# Mutating a helical minibinder against a nuclear transport factor 2 family protein

The binder covers a patch of β-strands and adjoining loops on the target, a nuclear transport factor 2 family protein from Xanthomonadaceae. This surface combines several threonines, an exposed leucine, a glycine–proline stretch and a pair of oppositely charged side chains.

Target sequence: MEKAKTLESRLRTFRRLVRTGLLLLALAALAACARDTPETALRAQLQRMQAAATERRAGDFMEGVSADFIGNDGMDRAALHNLMRAQVLSNSTIGVTIGPVEFEEKSGQATLRFTALLTGSQGRFIPDSAQTYSIITGWRLEDGEWRVYYAQWKPNP

Starting binder, 64 residues: QSDFDDFNKQLQRLMRELQKAAKRGKGSMEAAFAEFMRELMEQGGEKAEEFAEYFRQFFDQMFQ

Here is the predicted structure of the unmutated complex.
Amino acid sequence: MEKAKTLESRLRTFRRLVRTGLLLLALAALAACARDTPETALRAQLQRMQAAATERRAGDFMEGVSADFIGNDGMDRAALHNLMRAQVLSNSTIGVTIGPVEFEEKSGQATLRFTALLTGSQGRFIPDSAQTYSIITGWRLEDGEWRVYYAQWKPNP
Amino acid sequence: QSDFDDFNKQLQRLMRELQKAAKRGKGSMEAAFAEFMRELMEQGGEKAEEFAEYFRQFFDQMFQ
């Protein structure tokens, strides 16, 4: 019985165990990231959607929007997508700044309330193109991602 | 009441002051913003620091 074969078998088993251990560590790290509080995860999703809007990436913004979305005047998801595309086409520069966000969680859903400043393409020195909105949004988890299913916005005086 | 309501009230005051100053040019808007921020820091205590970063971001975006 060759000791070389026995040693090779032990080395292969050891390398498999090390690789399995590394995969488990990677899975634990992913699970730790997924264990962010609902609030932290939702605030991160809002920031991603704000960045997508600012960068004029309408499709990326819409990834955060539920298929059942209802907004102002009964606007559905398709209508919101068209609104976003119209804003991108009409503006060479879009600015979105979000103020303090109030978070409430109830029954597996969440509400965010915040003020946003939206600016358009004239944004060098154009006070009249700056509009703040009071925004209320309803969110739920869908396939592990927070998606907005409800929004109401109104301009501030 | 809430941070949302408090922030929004101060933001509306800031926007009014900036629009008034805008008639005199960008330098007057910068001076009005600096005065607003000084008043906020003197009166607002712990909330002032939290809100100041948001107000700076709003102001910077208006000049982008």
């Amino acid at each position: 019985m060759e000791k070389a074969k026995t040693l090779e078998s032990r080395l292969r088993t050891f390398r498999r165990l090390v690789r399995t251990g590394l995969l488990l560590l990677a899975l634990a790290a992913l699970a730790a990231c997924a264990r962010d509080t609902p609030e932290t995860a939702l605030r991160a999703q809002l920031q991603r959607m704000q960045a997508a809007a600012t960068e004029r990436r309408a499709g990326d913004f819409m990834e955060g929007v539920s298929a059942d979305f209802i907004g102002n005047d009964g606007m559905d998801r398709a209508a919101l997508h068209n609104l976003m595309r119209a804003q991108v086409l009409s503006n060479s520069t879009i600015g979105v700044t979000i103020g303090p966000v109030e978070f409430e969680e109830k029954s597996g859903q969440a509400t965010l309330r915040f003020t946003a400043l939206l600016t358009g393409s004239q944004g060098r020195f154009i006070p009249d193109s700056a509009q703040t909105y009071s925004i209320i949004t309803g969110w739920r988890l869908e396939d592990g991602e927070w998606r907005v299913y409800y929004a109401q916005w109104k301009p501030n005086p | 009441q809430s941070d949302f309501d408090d922030f929004n009230k101060q933001l509306q005051r800031l926007m009014r002051e900036l629009q008034k100053a805008a008639k005199r040019g960008k330098g007057s808007m910068e001076a009005a913003f600096a005065e607003f921020m000084r008043e906020l820091m003197e009166q607002g205590g712990e909330k002032a620091e939290e809100f100041a970063e948001y107000f700076r971001q709003f102001f910077d975006q208006m000049f982008q």

On binder helix 1, F4 lies against target E102, R113, F114, T115 and S134, and D5 forms a salt bridge with target R113. Binder F7, F51 and Y54 gather around target P100. On helix 3, F58 and M62 meet target L117, while Q61 hydrogen-bonds to the target strands.

All structures and binding effects here are computed rather than measured. Each mutant is made from and compared with the template, the best design so far, which is initially the starting binder.

## 1. N8→L and Q64→H

Adding N8→L and Q64→H to the binder is predicted to make binding far weaker. In the template, N8 hydrogen-bonds to target T115, and Q64 has no persistent contact. Leucine cannot make that bond, which is a plausible cause, but the mutant has no reliable placement and the mutations are not separated. Neither is kept.

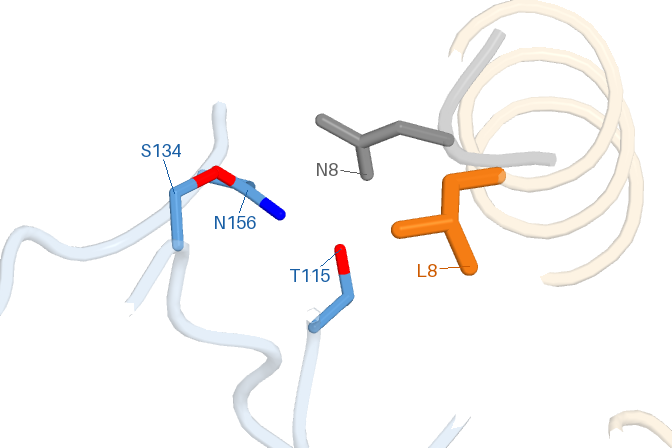
N8→L is overlaid on the template pose, with the old side chain in gray, the new one in orange and target T115, S134 and N156 in blue. In every panel, a dashed line is a polar contact in that particular model; the text follows the consensus of the predictions, so the two can differ.

## 2. F7→Y, Y54→K and F63→M

With F7→Y, Y54→K and F63→M, modelled binding gets much worse. Binder F7 and Y54 both rest against target G99 and P100, while F63 has no lasting contact. One contacting ring gains a hydroxyl and the other gives way to a flexible, charged chain. Either could disturb this patch, but the new pose is uncertain. The template stands.

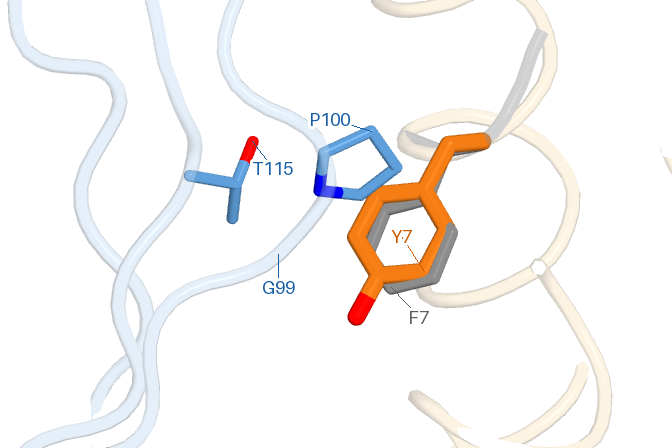
F7→Y is overlaid on the template pose beside target G99, P100 and T115.

## 3. A22→L

The A22→L mutant is expected to bind about as well as the template. This helix 1 position holds no sustained target contact as either alanine or leucine, so the added nonpolar bulk seems to find no partner. A22 stays.

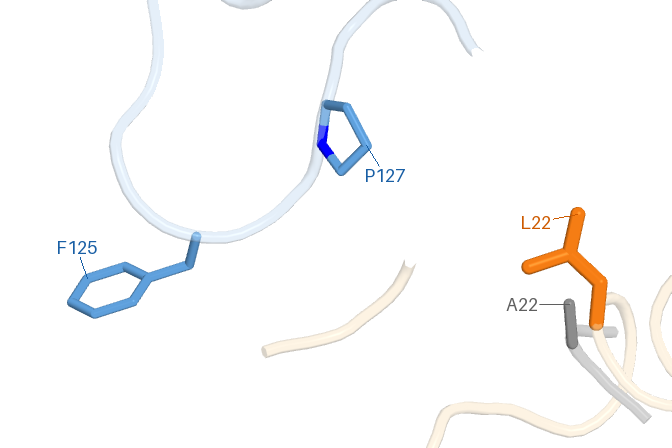
A22→L is shown with target F125 and P127.

## 4. R24→N and Y54→K

The takeaway for R24→N with Y54→K is that predicted binding deteriorates sharply. Binder R24 has no regular partner on the target, whereas Y54 covers target G99 and P100. The mutant cannot be placed with confidence, but sharing Y54→K with mutant 2 casts suspicion on the lysine. Both mutations are dropped.

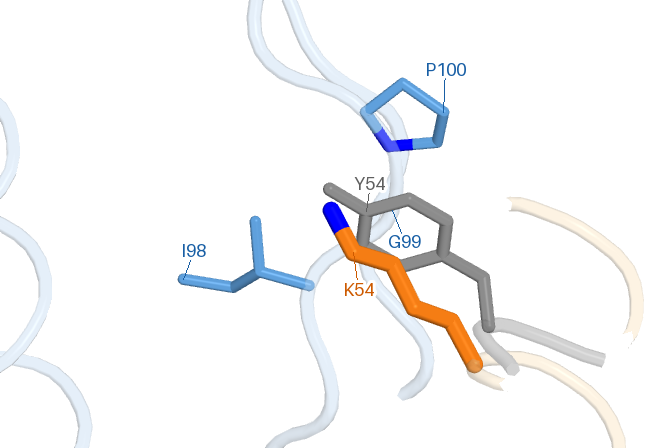
Y54→K is superimposed on the template pose near target I98, G99 and P100.

## 5. F51→N and Y54→E

Relative to the template, F51→N with Y54→E greatly weakens the computed association. Both original helix 3 rings touch target P100. Aromatic faces pair well with proline, whereas an amide and a carboxylate prefer water, so losing that cover may be responsible. No dependable pose is available to confirm this, and the template is unchanged.

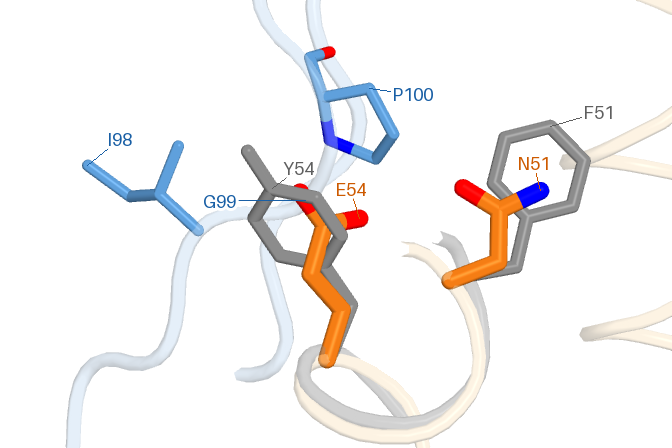
Y54→E and F51→N are overlaid on the template pose with target I98, G99 and P100.

## 6. G27→D

The G27→D mutant, modelled with the target, appears to be a weaker binder. G27, in binder helix 2, has no stable target contact, and the mutant's placement is uncertain, so contacts do not explain the result. A side chain here might strain the binder's own fold. Glycine stays.

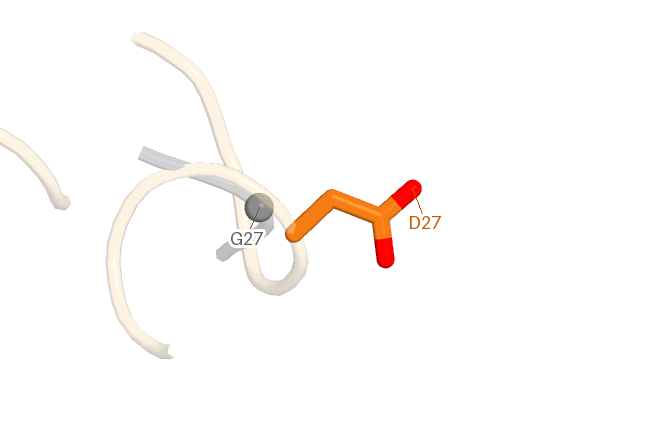
G27→D is shown with no target residue close enough to be drawn.

## 7. F7→M and Q57→Y

Introducing F7→M and Q57→Y is expected to make binding much weaker. Binder F7 sits against target G99 and P100, while Q57 only grazes target T97. Methionine may be a poor substitute for the flat ring, or tyrosine may crowd the strand. Without a trustworthy pose both readings remain open, and neither mutation is kept.

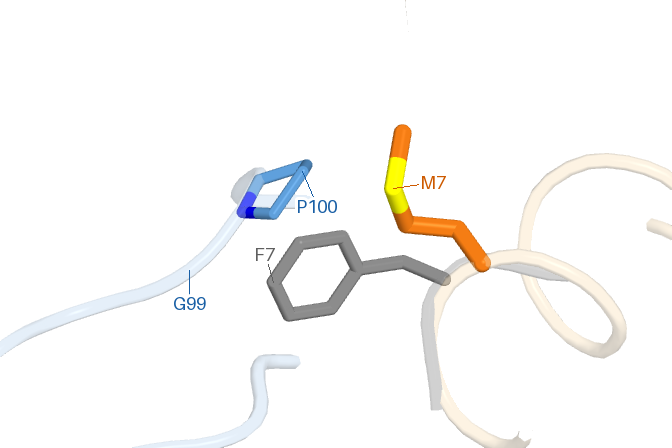
F7→M is shown beside target G99 and P100.

## 8. Q19→P

With Q19→P, predicted binding stays roughly where it was. Neither glutamine nor proline engages the target consistently from this helix 1 position. Proline usually disrupts a helix, but no clear cost shows in this comparison. The template keeps Q19.

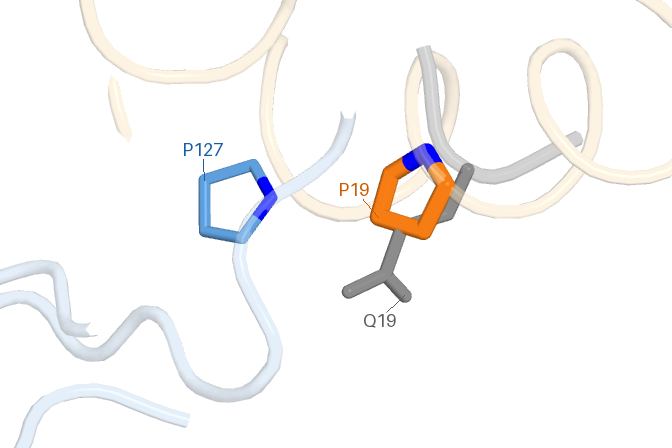
Q19→P is shown with target P127.

## 9. D5→Y and M62→T

For the mutant carrying D5→Y and M62→T, the computed interface is far weaker. Tyrosine cannot reproduce the salt bridge from binder D5 to target R113, and threonine offers target L117 less nonpolar surface than M62 does. Either loss could matter, and the mutant's pose is unresolved. Both mutations are discarded.

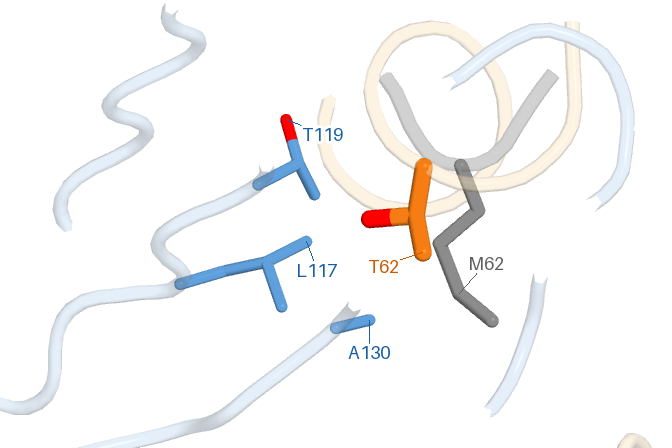
M62→T is laid onto the template pose near target L117, T119 and A130.

## 10. Y54→K

The takeaway for Y54→K alone is that modelled binding deteriorates severely. The template's tyrosine lies over target G99 and P100, and with lysine there is no convincing bound arrangement. This mutation is enough to account for mutants 2 and 4, though their other mutations are not thereby shown to be harmless. Glycine and proline probably suit a flat ring and offer little to compensate a charge. Y54 stays.

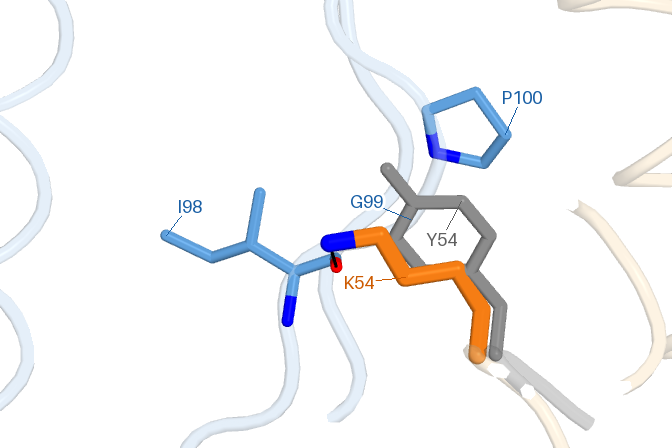
Y54→K is shown with target I98, G99 and P100.

## 11. F7→L, Q57→L and Q64→Y

Against the template, F7→L, Q57→L and Q64→Y together greatly weaken the predicted association. Of the original residues, only F7 makes substantial contact, at target G99 and P100. The mutant has no reliable pose and is set aside. Mutants 2 and 7 also replace F7, which suggests that phenylalanine matters, although none of them isolates it.

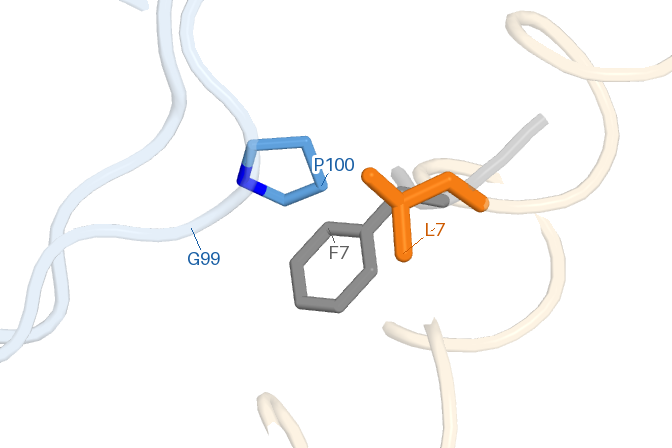
F7→L is overlaid on the template pose beside target G99 and P100.

## 12. Q19→R and M62→I

Modelled in complex, the mutant with Q19→R and M62→I appears to be a stronger binder. Where Q19 had no lasting contact, R19 hydrogen-bonds to the backbone of target P157, and I62 preserves the contact with target L117. Elsewhere, binder L11 gains contact with target T115, and binder M15 with target T132. Arginine's reach and isoleucine's compact nonpolar shape may both help. Both mutations enter the template.

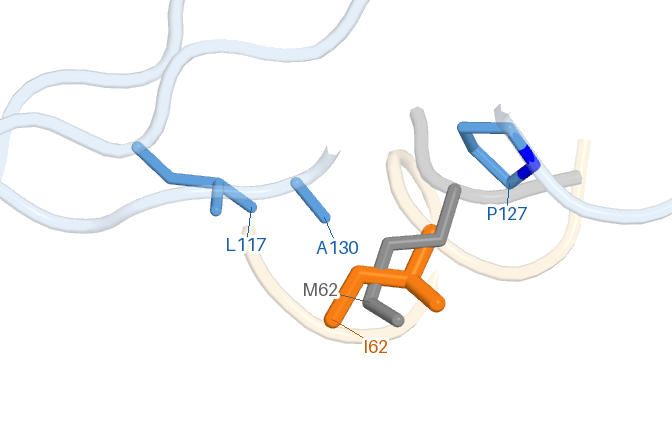
M62→I is shown with target L117, P127 and A130.

## 13. Y54→K and F63→M

Adding Y54→K and F63→M to the new template is predicted to make binding far weaker. Binder F63 only brushes target F125, while Y54→K again removes the ring from target G99 and P100. The pose is uncertain, but mutant 10 makes lysine the likely cause. Neither mutation is carried forward.

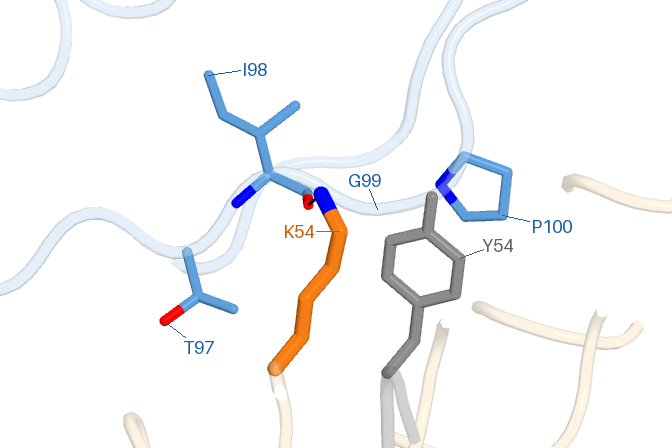
Y54→K is shown with target T97, I98, G99 and P100.

## 14. F58→M

With F58→M, computed binding gets better. In helix 3, F58 spans target T97, I98, G99, A116 and L117, whereas M58 retains only T97 and L117. Binder Q61 also loses its close packing with target V96. The shrinking footprint does not explain the result, though a flexible chain may settle against the strands more easily than a rigid ring. M58 joins the template.

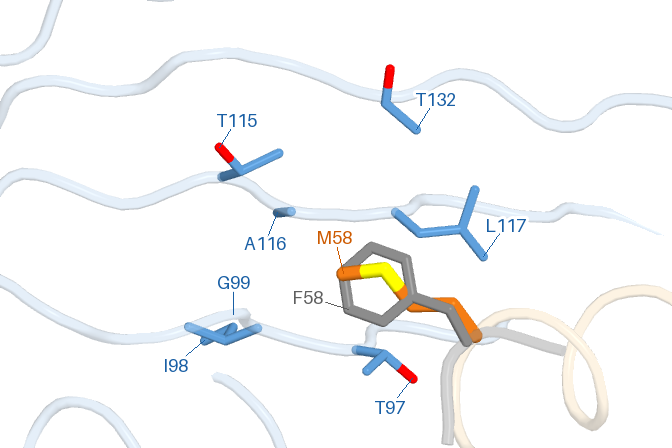
F58→M is shown among target T97, I98, G99, T115, A116, L117 and T132.

## 15. M15→Q

The M15→Q mutant is expected to bind far worse. In helix 1, M15 rests against target T132, and glutamine replaces that packing with a hydrogen bond. Target S134 also loses its contact with binder F4 and its hydrogen bond with binder N8. The new bond apparently does not repay the lost nonpolar contact and the changes along the helix. M15 stays.

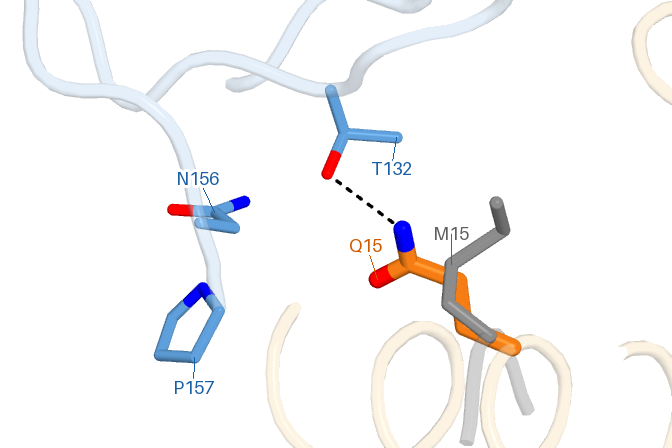
M15→Q is shown with target T132, N156 and P157.

## 16. E46→P and F63→M

The takeaway for E46→P with F63→M is that predicted binding improves. Binder loop position 46 has no regular target contact before or after. M63 skims target R124 as well as the F125 that F63 brushed, and binder Q61 regains its packing with target V96. Proline may stiffen the loop, but these small contact changes do not identify a cause. Both mutations are kept.

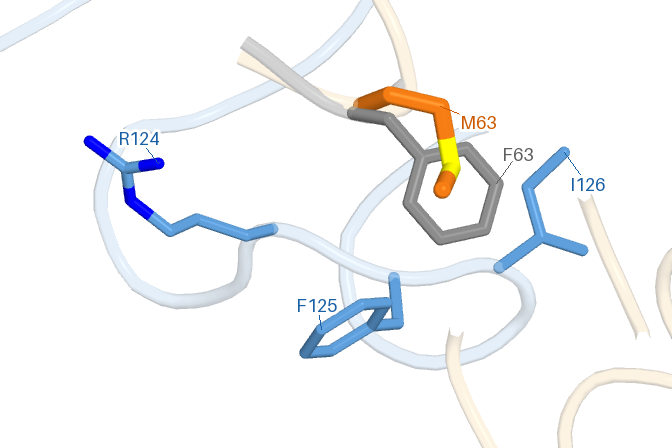
F63→M is shown near target R124, F125 and I126.

## 17. E17→L and Y54→H

Relative to the template, E17→L with Y54→H weakens the modelled association. Binder position 17 makes no sustained contact in either form. Y54 lies against target I98, G99 and P100, while H54 stays on G99 and P100 and hydrogen-bonds to the I98 backbone. The backbone of binder F4 gains a hydrogen bond to target E102, and binder Q12 meets target P157.

These added contacts do not explain the outcome. Replacing glutamate with leucine could affect helix 1 itself, but that is not tested separately. The template stands.

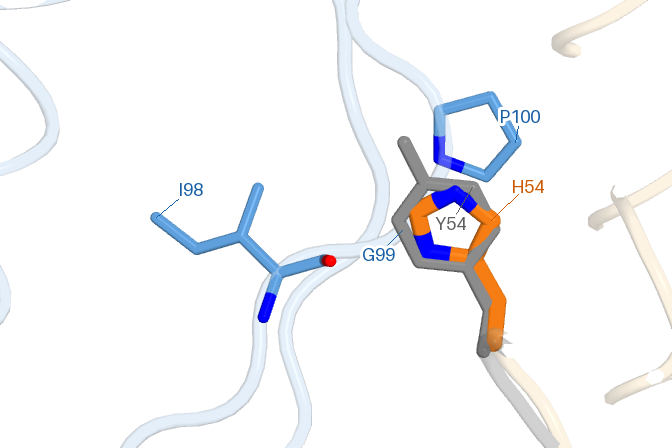
Y54→H is shown with target I98, G99 and P100.

## 18. L11→A, G45→H and Y54→H

The mutant combining L11→A, G45→H and Y54→H appears, as modelled, to be a stronger binder. Binder L11 contacts target T115 and T132, whereas A11 only just reaches T115. Binder loop position 45 still has no persistent contact. H54 again covers target G99 and P100 and hydrogen-bonds to the I98 backbone. Binder Q12 gains contact with target P157, and binder M15 with target A130.

The smaller alanine may let helix 1 settle differently. Because mutant 17 makes the same H54 contacts with the opposite outcome, histidine alone cannot take the credit. All three mutations enter the template.

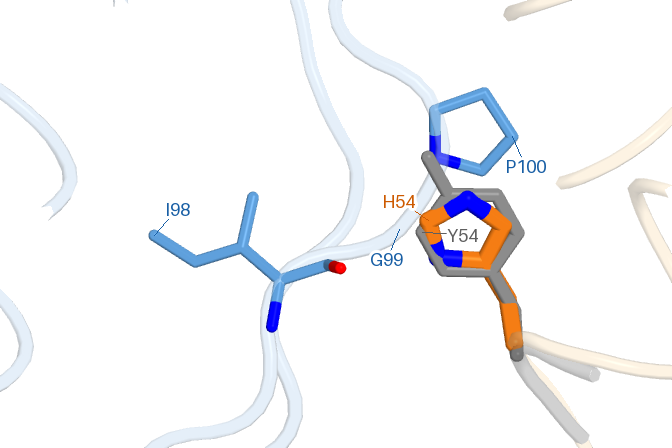
Y54→H is shown beside target I98, G99 and P100.

## 19. F4→Y and M58→L

Adding F4→Y and M58→L is expected to make binding far weaker. Binder F4 nestles against target E102, R113, F114 and S134, and M58 against target T97 and L117. The extra hydroxyl may not fit, or branched leucine may lack methionine's reach. The mutant cannot be positioned reliably, and neither mutation is kept.

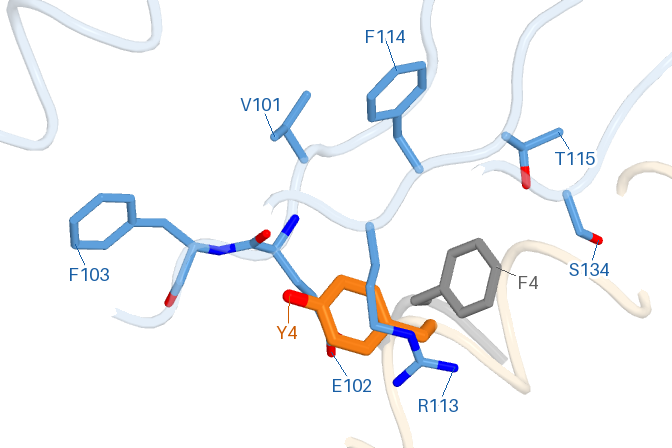
F4→Y is overlaid on the template pose among target V101, E102, F103, R113, F114, T115 and S134.

## The final design

The best design overall is mutant 18, which is predicted to bind far better than the starting binder, with a confidently modelled interface. It carries L11→A, Q19→R, G45→H, E46→P, Y54→H, F58→M, M62→I and F63→M.

Final sequence: QSDFDDFNKQAQRLMRELRKAAKRGKGSMEAAFAEFMRELMEQGHPKAEEFAEHFRQMFDQIMQ

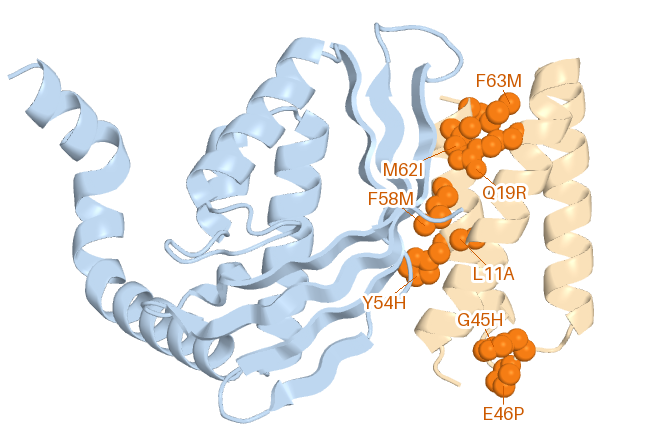
The whole final complex shows the target in pale blue and the binder in pale orange, with side chains that differ from the start as orange spheres.

## What this target wants from a binder

The predictions favor rings around target G99 and P100, supplied by binder F7, F51 and either tyrosine or histidine at 54. Along the strands, they favor nonpolar side chains: methionine over glutamine at binder 15, against target A130 and T132, and methionine over phenylalanine at binder 58, against target T97 and L117. Binder I62 also covers target L117, and binder F4 occupies the site beside target R113 and F114.

Polar contacts complete the modelled interface. Binder S2 pairs with target E102, D5 with target R113, and N8 with target T115, S134 and N156. Binder Q61 hydrogen-bonds to the strand backbones and to target T97 and T119, while R19 reaches the target backbone, at A130 in the final model. S2 and Q61 are never mutated, so their roles rest on the structure alone.

The predictions most clearly disfavor lysine at binder 54 and glutamine at binder 15, each tested alone, and less strongly aspartate at 27. Combined mutants also argue for caution in replacing binder F4, D5, F7, N8 or F51. Overall, they favor keeping the rings and well-fitting nonpolar contacts, since an added hydrogen bond or a broader footprint does not by itself bring better predicted binding.